User: The target is the Arabidopsis molybdopterin synthase sulfur carrier subunit: MDKEVTKIESDDTSSVEIKVLLFARARELTGVPDLTLKMPSGSTTQKCLDELVLKFPSLEEVRSCVVLALNEEYTTDSAIVQHRDELAIIPPISGG

The starting nanobody, numbered sequentially along its chain, is: QVQLVESGGGLVQPGGSLRLSCAASGFTSSFNGMGWYRQAPGKQRELVARFLGAYYPKYADSVKGRFTISGDNAKNTVYLQMNSLKPEDTAVYYCNAVTGRDNGIGIENNYWGQGTQVTVSS

Expert: All structures and binding outcomes here are computed predictions, not measurements.

User: Up, down or flat: how does changing the binder's Arg50 to Ile and Tyr55 to Ser affect binding?

Expert: Up, by prediction, so this becomes the current lead. In CDR2, Ile50 still rests against target Tyr74 but gives up arginine's salt bridge to target Glu73 and hydrogen bond to the Glu72 backbone. Position 55 makes no steady contact either way. Binder Leu52 moves from target Glu72 to Phe23, a more hydrophobic partner, which may help.

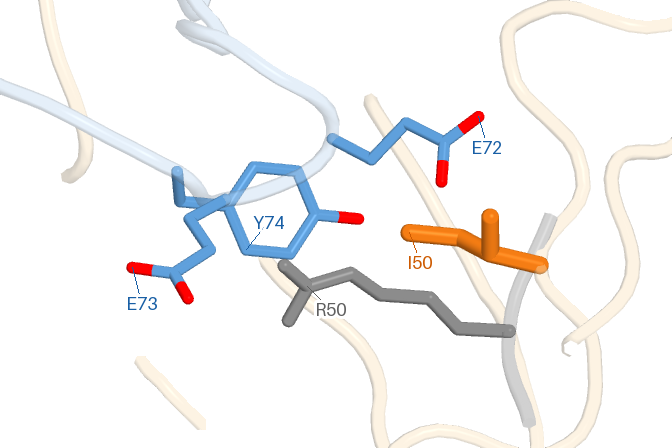
Arg50 to Ile, with the old side chain gray, the new one orange, and target Glu72, Glu73 and Tyr74 blue. In every panel, a dashed line is a polar contact in that particular model; the description keeps to bonds found in a majority of the models.

User: Claim: Asn32 to Ser with Thr99 to Ile binds better than the current lead. Agree or disagree?

Expert: Disagree; it is predicted to bind far worse. Asn32 in CDR1 hydrogen-bonds to the target backbone at Cys65 and Ile90, while Thr99 in CDR3 only grazes target Val67. The variant has no reliable placement. Serine may be too short to bridge those backbone groups, though either change could be responsible.

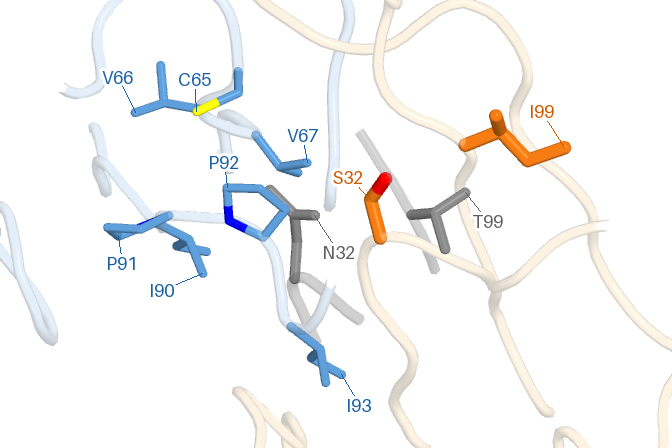
Asn32 to Ser and Thr99 to Ile near target Cys65, Val67 and Ile90.

User: Rate Tyr56 to Pro with Ile107 to Gln as positive, negative or null for affinity.

Expert: Strongly negative, the predictions say. Tyr56 in CDR2 lies against target Phe23 and Arg27, and Ile107 in CDR3 against target Val67 and Tyr74. Removing a ring and making a hydrophobic contact polar could weaken both patches, and no convincing complex emerges.

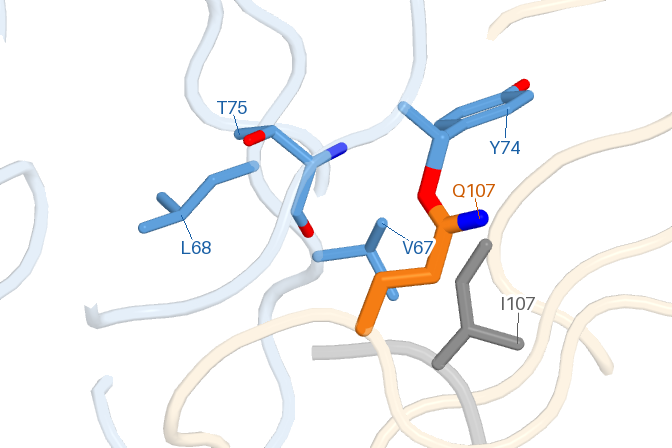
Ile107 to Gln beside target Val67 and Tyr74.

User: Which way does binding go with Ser30 to Leu, Leu52 to Met and Arg101 to Ile?

Expert: Far down in the model, with the binding geometry uncertain. Leucine cannot keep Ser30's hydrogen bond to target Ser94, and methionine replaces Leu52's branched contact with target Phe23. Arg101 only brushes target Ser64 and Cys65. Their effects cannot be separated.

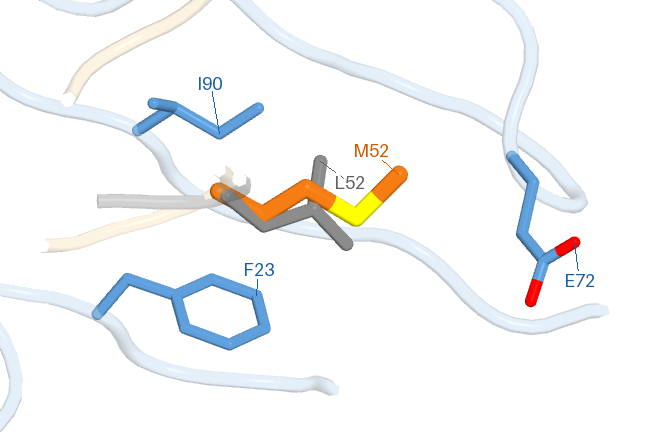
Leu52 to Met, overlaid on the earlier pose, with target Phe23, Glu72 and Ile90.

User: Gly100 to Leu with Asp102 to Met beats the current lead. Do you agree?

Expert: No; expected binding is much worse, with no dependable pose. Both CDR3 residues make only glancing contact, Gly100 with target Cys65 and Val67, and Asp102 with target Ser64. The loop may need glycine's flexibility or lack room for leucine.

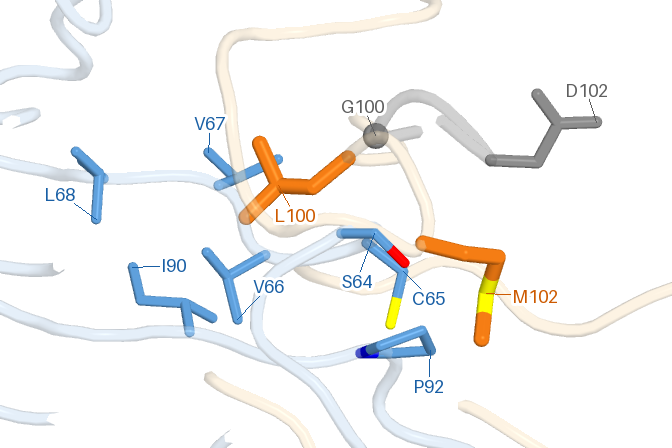
Gly100 to Leu and Asp102 to Met, overlaid on the earlier pose, near target Ser64, Cys65 and Val67.

User: Positive, negative or null: Phe31 to Ile, Gly53 to Ala and Ile105 to Gly?

Expert: Positive for predicted affinity, and all three carry forward. Ile31 keeps the backbone hydrogen bond to target Ile93. Ala53's added methyl settles against target Phe23 and Ile90, a suitable hydrophobic match. Gly105 surrenders isoleucine's packing against target Leu49, Val66, Leu68 and Asp77. The pose shifts, with CDR3 losing backbone bonds to target Ser64 and Val66 and binder Phe51's backbone gaining one to target Tyr74. Better CDR2 seating may outweigh the losses.

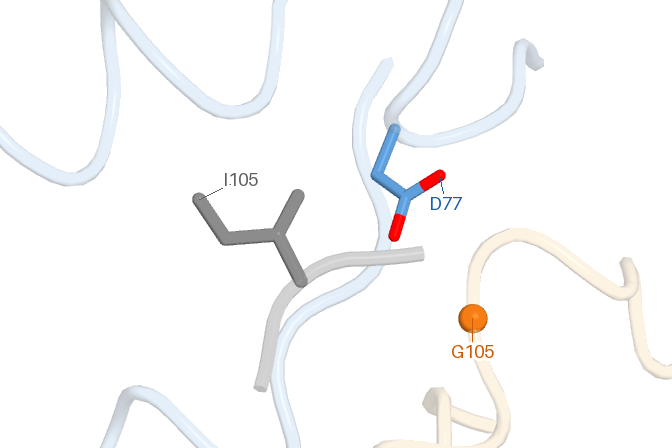
Ile105 to Gly near target Asp77, with the old binder overlaid on the new pose.

User: Up, down or flat for Thr28 to Ile with Glu108 to Lys?

Expert: Predicted binding goes up, making this the current lead. Glu108 skims target Tyr74 and Thr76, and neither new residue makes steady contact. Elsewhere, binder Tyr56 gains packing with target Glu72, and binder Lys58 a salt bridge to target Glu73. A more positive binder may suit this acidic stretch, but the direct contacts do not explain the gain.

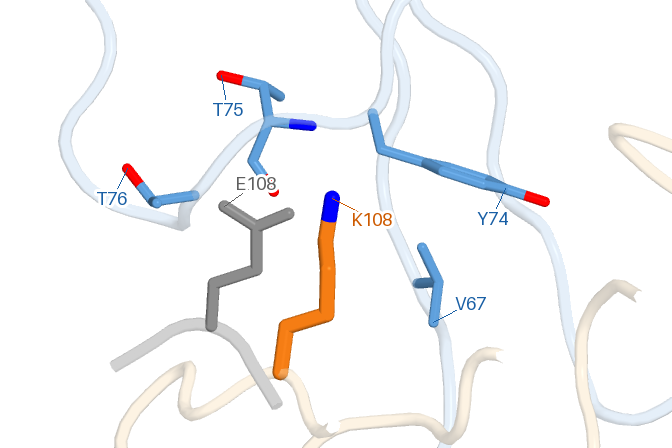
Glu108 to Lys with target Tyr74, Thr75 and Thr76.

User: Claim: Asp102 to Ile with Gly106 to Leu improves binding. Agree?

Expert: Disagree; the prediction is far worse, without a settled pose. Asp102 hardly reaches target Ser64, and Gly106 hardly reaches target Asp77. Bulky hydrophobic groups may suit these polar neighbors poorly or distort CDR3.

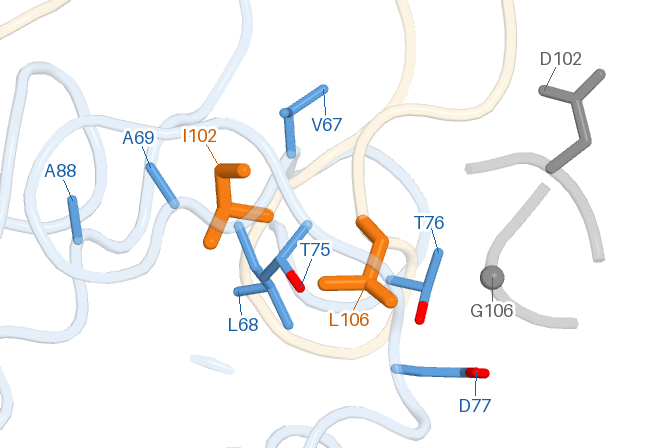
Asp102 to Ile and Gly106 to Leu, overlaid on the earlier pose, with target Val67, Leu68 and Asp77.

User: How do you rate Tyr56 to Val with Lys108 to Leu?

Expert: Strongly negative for computed affinity. Leu108 gains contacts with target Val67 and Tyr74 through Thr76. However, Val56 retains only target Phe23, losing tyrosine's packing and hydrogen bond with Glu72. Binder Lys58 also loses its salt bridge, and Ala53 its contact with target Ile90. Extra CDR3 packing apparently cannot repay these CDR2 losses.

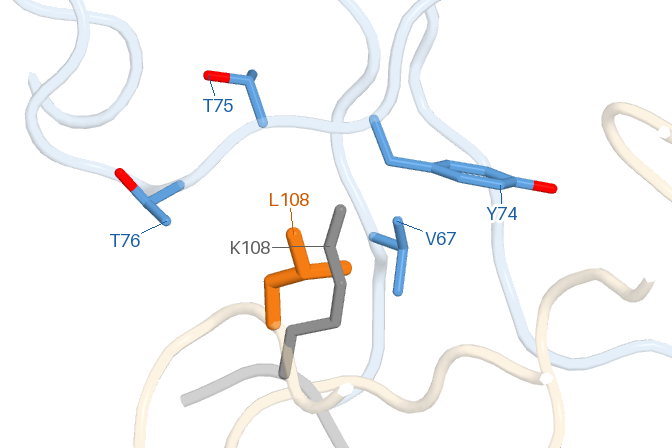
Lys108 to Leu with target Val67, Tyr74, Thr75 and Thr76.

User: Does binding rise, fall or hold with Lys58 to Gly, Val98 to Leu and Gly105 to Phe?

Expert: It is predicted to fall sharply, leaving no trustworthy pose. Glycine removes the lysine side chain that engages target Glu72 and Glu73. Leu98 enlarges a residue already against target Tyr74, and Phe105 adds a ring near charged target Asp77. Any of these could hurt.

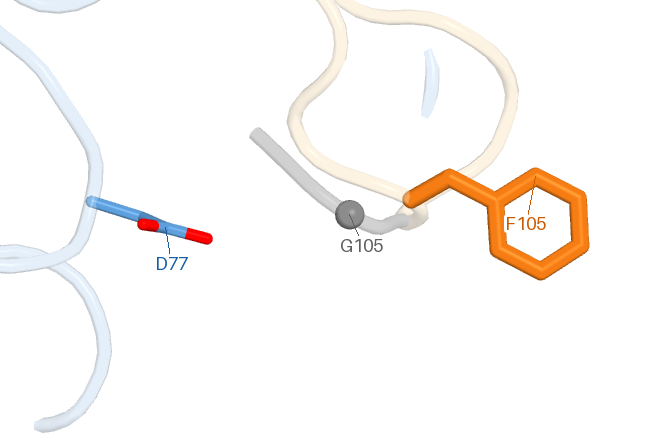
Gly105 to Phe, overlaid on the earlier pose, near target Asp77.

User: Agree or disagree: Ser30 to Asn with Ile31 to Asp makes a better binder?

Expert: Disagree; modelled binding is far worse and the placement unresolved. Ser30 merely grazes target Pro92, while Ile31 pairs backbones with target Ile93. Aspartate could in principle keep that bond, so its charge beside a hydrophobic stretch may be the problem.

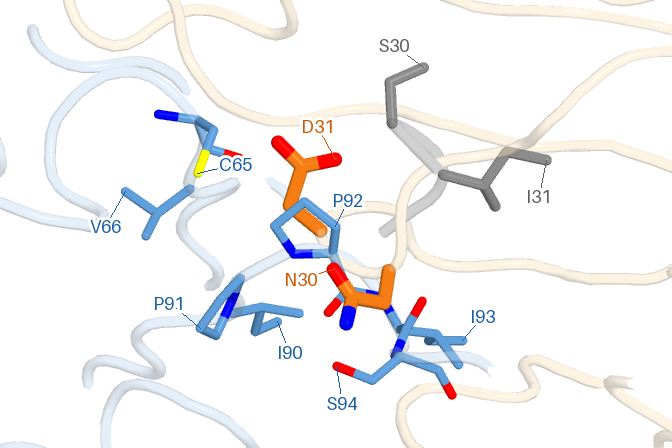
Ser30 to Asn and Ile31 to Asp, overlaid on the earlier pose, near target Pro92 and Ile93.

User: Rate this step: Asn32 to Val, Arg101 to Pro and Lys108 to Ser.

Expert: Very negative, by prediction, with no clear docking. Valine cannot make Asn32's side-chain hydrogen bonds to the target backbone. Proline constrains CDR3 where Arg101 lightly meets the target around Ser64 and Asp77. Lys108 has no steady contact to lose.

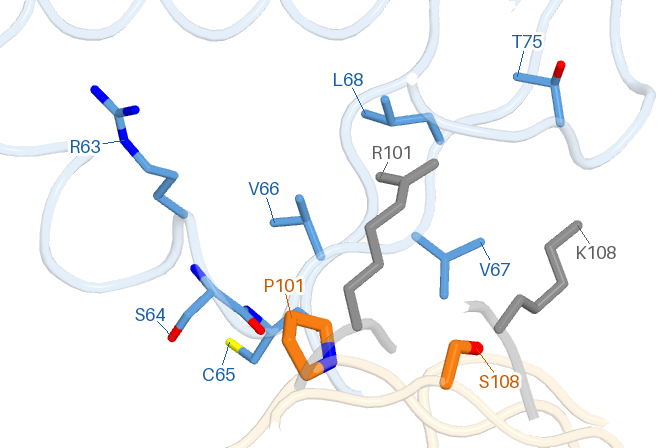
Arg101 to Pro and Lys108 to Ser, overlaid on the earlier pose, with target Ser64, Val66 and Thr75.

User: Up, down or flat for Asn32 to Thr with Lys108 to Gln?

Expert: Down steeply in the predictions, again without a reliable complex. Threonine is polar but lacks the amide that links Asn32 to target Cys65 and Ile90. Losing Lys108's charge could also matter.

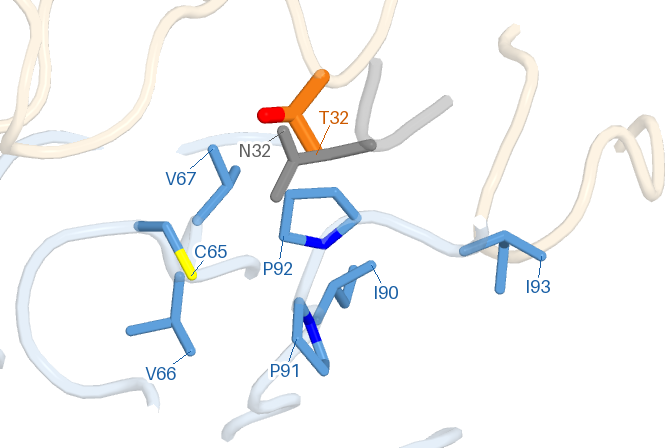
Asn32 to Thr among target Cys65, Val67, Ile90 and Pro92.

User: Claim: Ala53 to Val with Ala54 to Ile outperforms the current lead.

Expert: Disagree; it is expected to bind worse. Val53 keeps target Phe23 but loses Ile90, and Ile54 loses alanine's faint contacts. Despite new contacts elsewhere, binder Leu52 and Lys58 lose hydrogen bonds to target Tyr74 and Glu72, respectively. The larger, branched side chains may unseat CDR2.

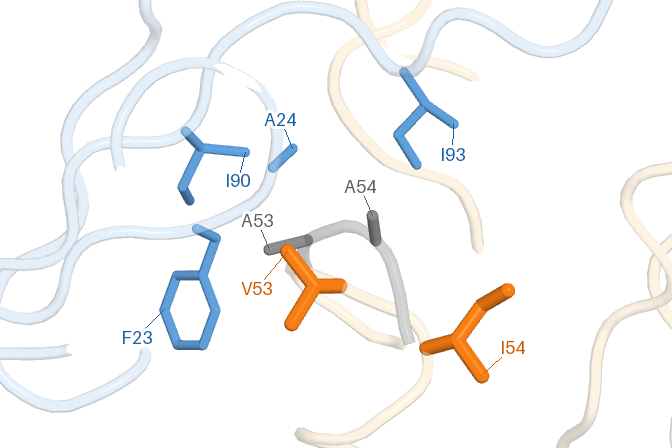
Ala53 to Val and Ala54 to Ile with target Phe23, Ala24, Ile90 and Ile93.

User: Is Phe51 to Leu with Gly100 to Leu positive, negative or null?

Expert: Heavily negative for predicted affinity, and the pose is uncertain. Phe51 only brushes target Tyr74, as Gly100 does target Cys65 through Val67. This second setback involving Leu100 suggests a need for glycine, although neither step isolates it.

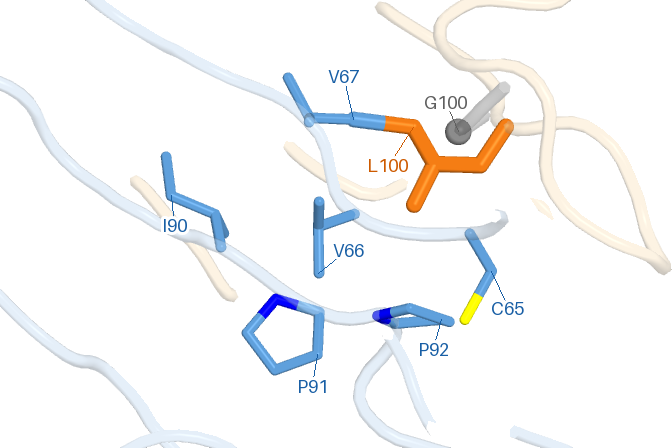
Gly100 to Leu beside target Cys65, Val66 and Val67.

User: Which way does binding move with Asn32 to Trp and Arg101 to Asp?

Expert: Far down, as computed, with no credible placement. Tryptophan is probably too large for Asn32's site against target Val67, Pro91 and Pro92. Asp101 may also be repelled by target Asp77.

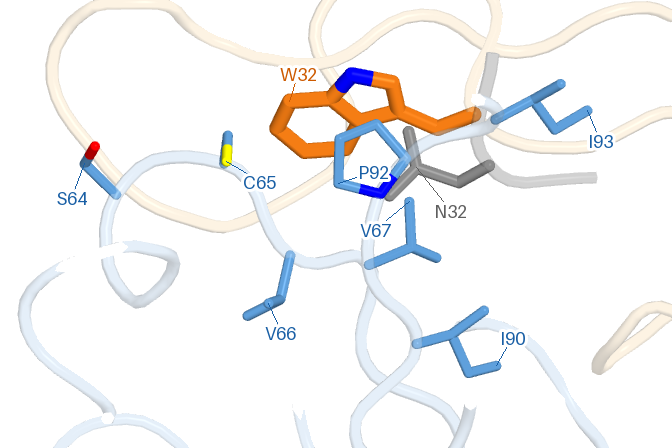
Asn32 to Trp with target Cys65, Val67, Ile90 and Pro92.

User: Ile50 to Arg with Pro57 to Ile binds better. Agree or disagree?

Expert: Agree, it is predicted to bind better and becomes the current lead. Where Ile50 now scarcely meets target Tyr74, the restored arginine packs and hydrogen-bonds with it. Ile57 just reaches target Glu72, whereas proline has no steady contact. Binder Tyr56 adds target Leu21 and Ala88, and binder Arg101 settles against target Ser64. Both removing and restoring Arg50 accompany gains, so its value may depend on context, or the partner changes may be responsible.

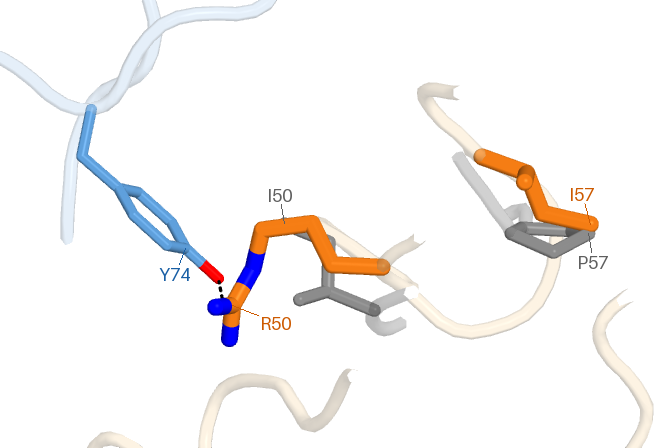
Ile50 to Arg and Pro57 to Ile with target Tyr74.

User: Rate Phe51 to Val with Leu52 to Pro for affinity.

Expert: Negative, by prediction, so the current lead stays. Val51 loses a faint contact with target Tyr74. Pro52 touches target Tyr74 and Ile90 but loses leucine's packing with Glu72 and backbone hydrogen bond to Tyr74, plausibly because proline has no backbone NH. Binder Arg50 trades its hydrogen bond to target Tyr74 for bonds to Glu72 and Glu73, apparently without making up the loss.

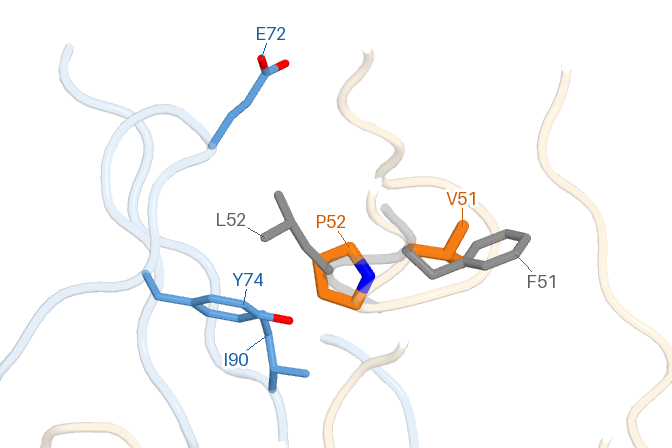
Leu52 to Pro and Phe51 to Val with target Glu72, Tyr74 and Ile90.

User: Which design is best overall?

Expert: The current lead, predicted to bind far better than the start, with a confidently modelled interface. It carries Thr28 to Ile, Phe31 to Ile, Gly53 to Ala, Tyr55 to Ser, Pro57 to Ile, Ile105 to Gly and Glu108 to Lys.

Its sequence is: QVQLVESGGGLVQPGGSLRLSCAASGFISSINGMGWYRQAPGKQRELVARFLAASYIKYADSVKGRFTISGDNAKNTVYLQMNSLKPEDTAVYYCNAVTGRDNGGGIKNNYWGQGTQVTVSS

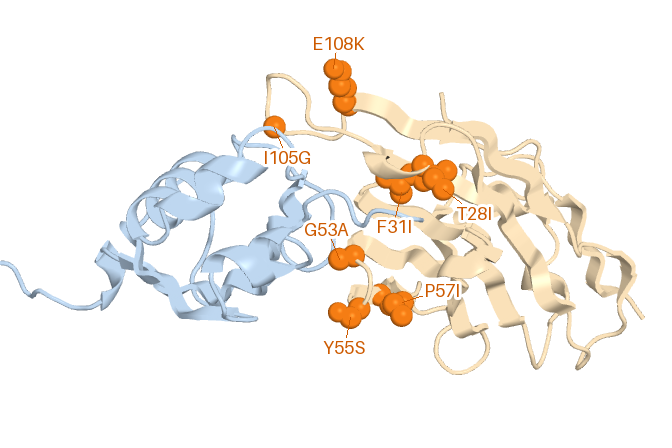
The final complex, with the target pale blue, the binder pale orange, and side chains that differ from the start as orange spheres.

User: What does this target want from a binder?

Expert: The predictions favor hydrogen bonds to its exposed backbone alongside closely fitted hydrophobic packing. Because the changes come in groups, each position's preference is an inference.

In CDR1, they favor Asn32's amide bridging target Cys65 and Ile90, and a hydrophobic residue 31 pairing backbones with target Ile93. In CDR2, they favor small Ala53 against target Phe23 and Ile90, aromatic Tyr56 across target Leu21, Phe23, Glu72 and Ala88, and positive Lys58 beside target Glu73. Binder Arg50, Leu52, Val98 and Ile107 surround target Tyr74, while Arg101 in the final complex bonds to the target's Val66 backbone and forms a salt bridge with its Asp77.

They disfavor variants that replace binder Asn32 or Tyr56, put aspartate at 31 or proline at 52, or add bulk at 53, 54, 100 or 106. New CDR3 packing appears to be a poor trade when it costs CDR2 its hold.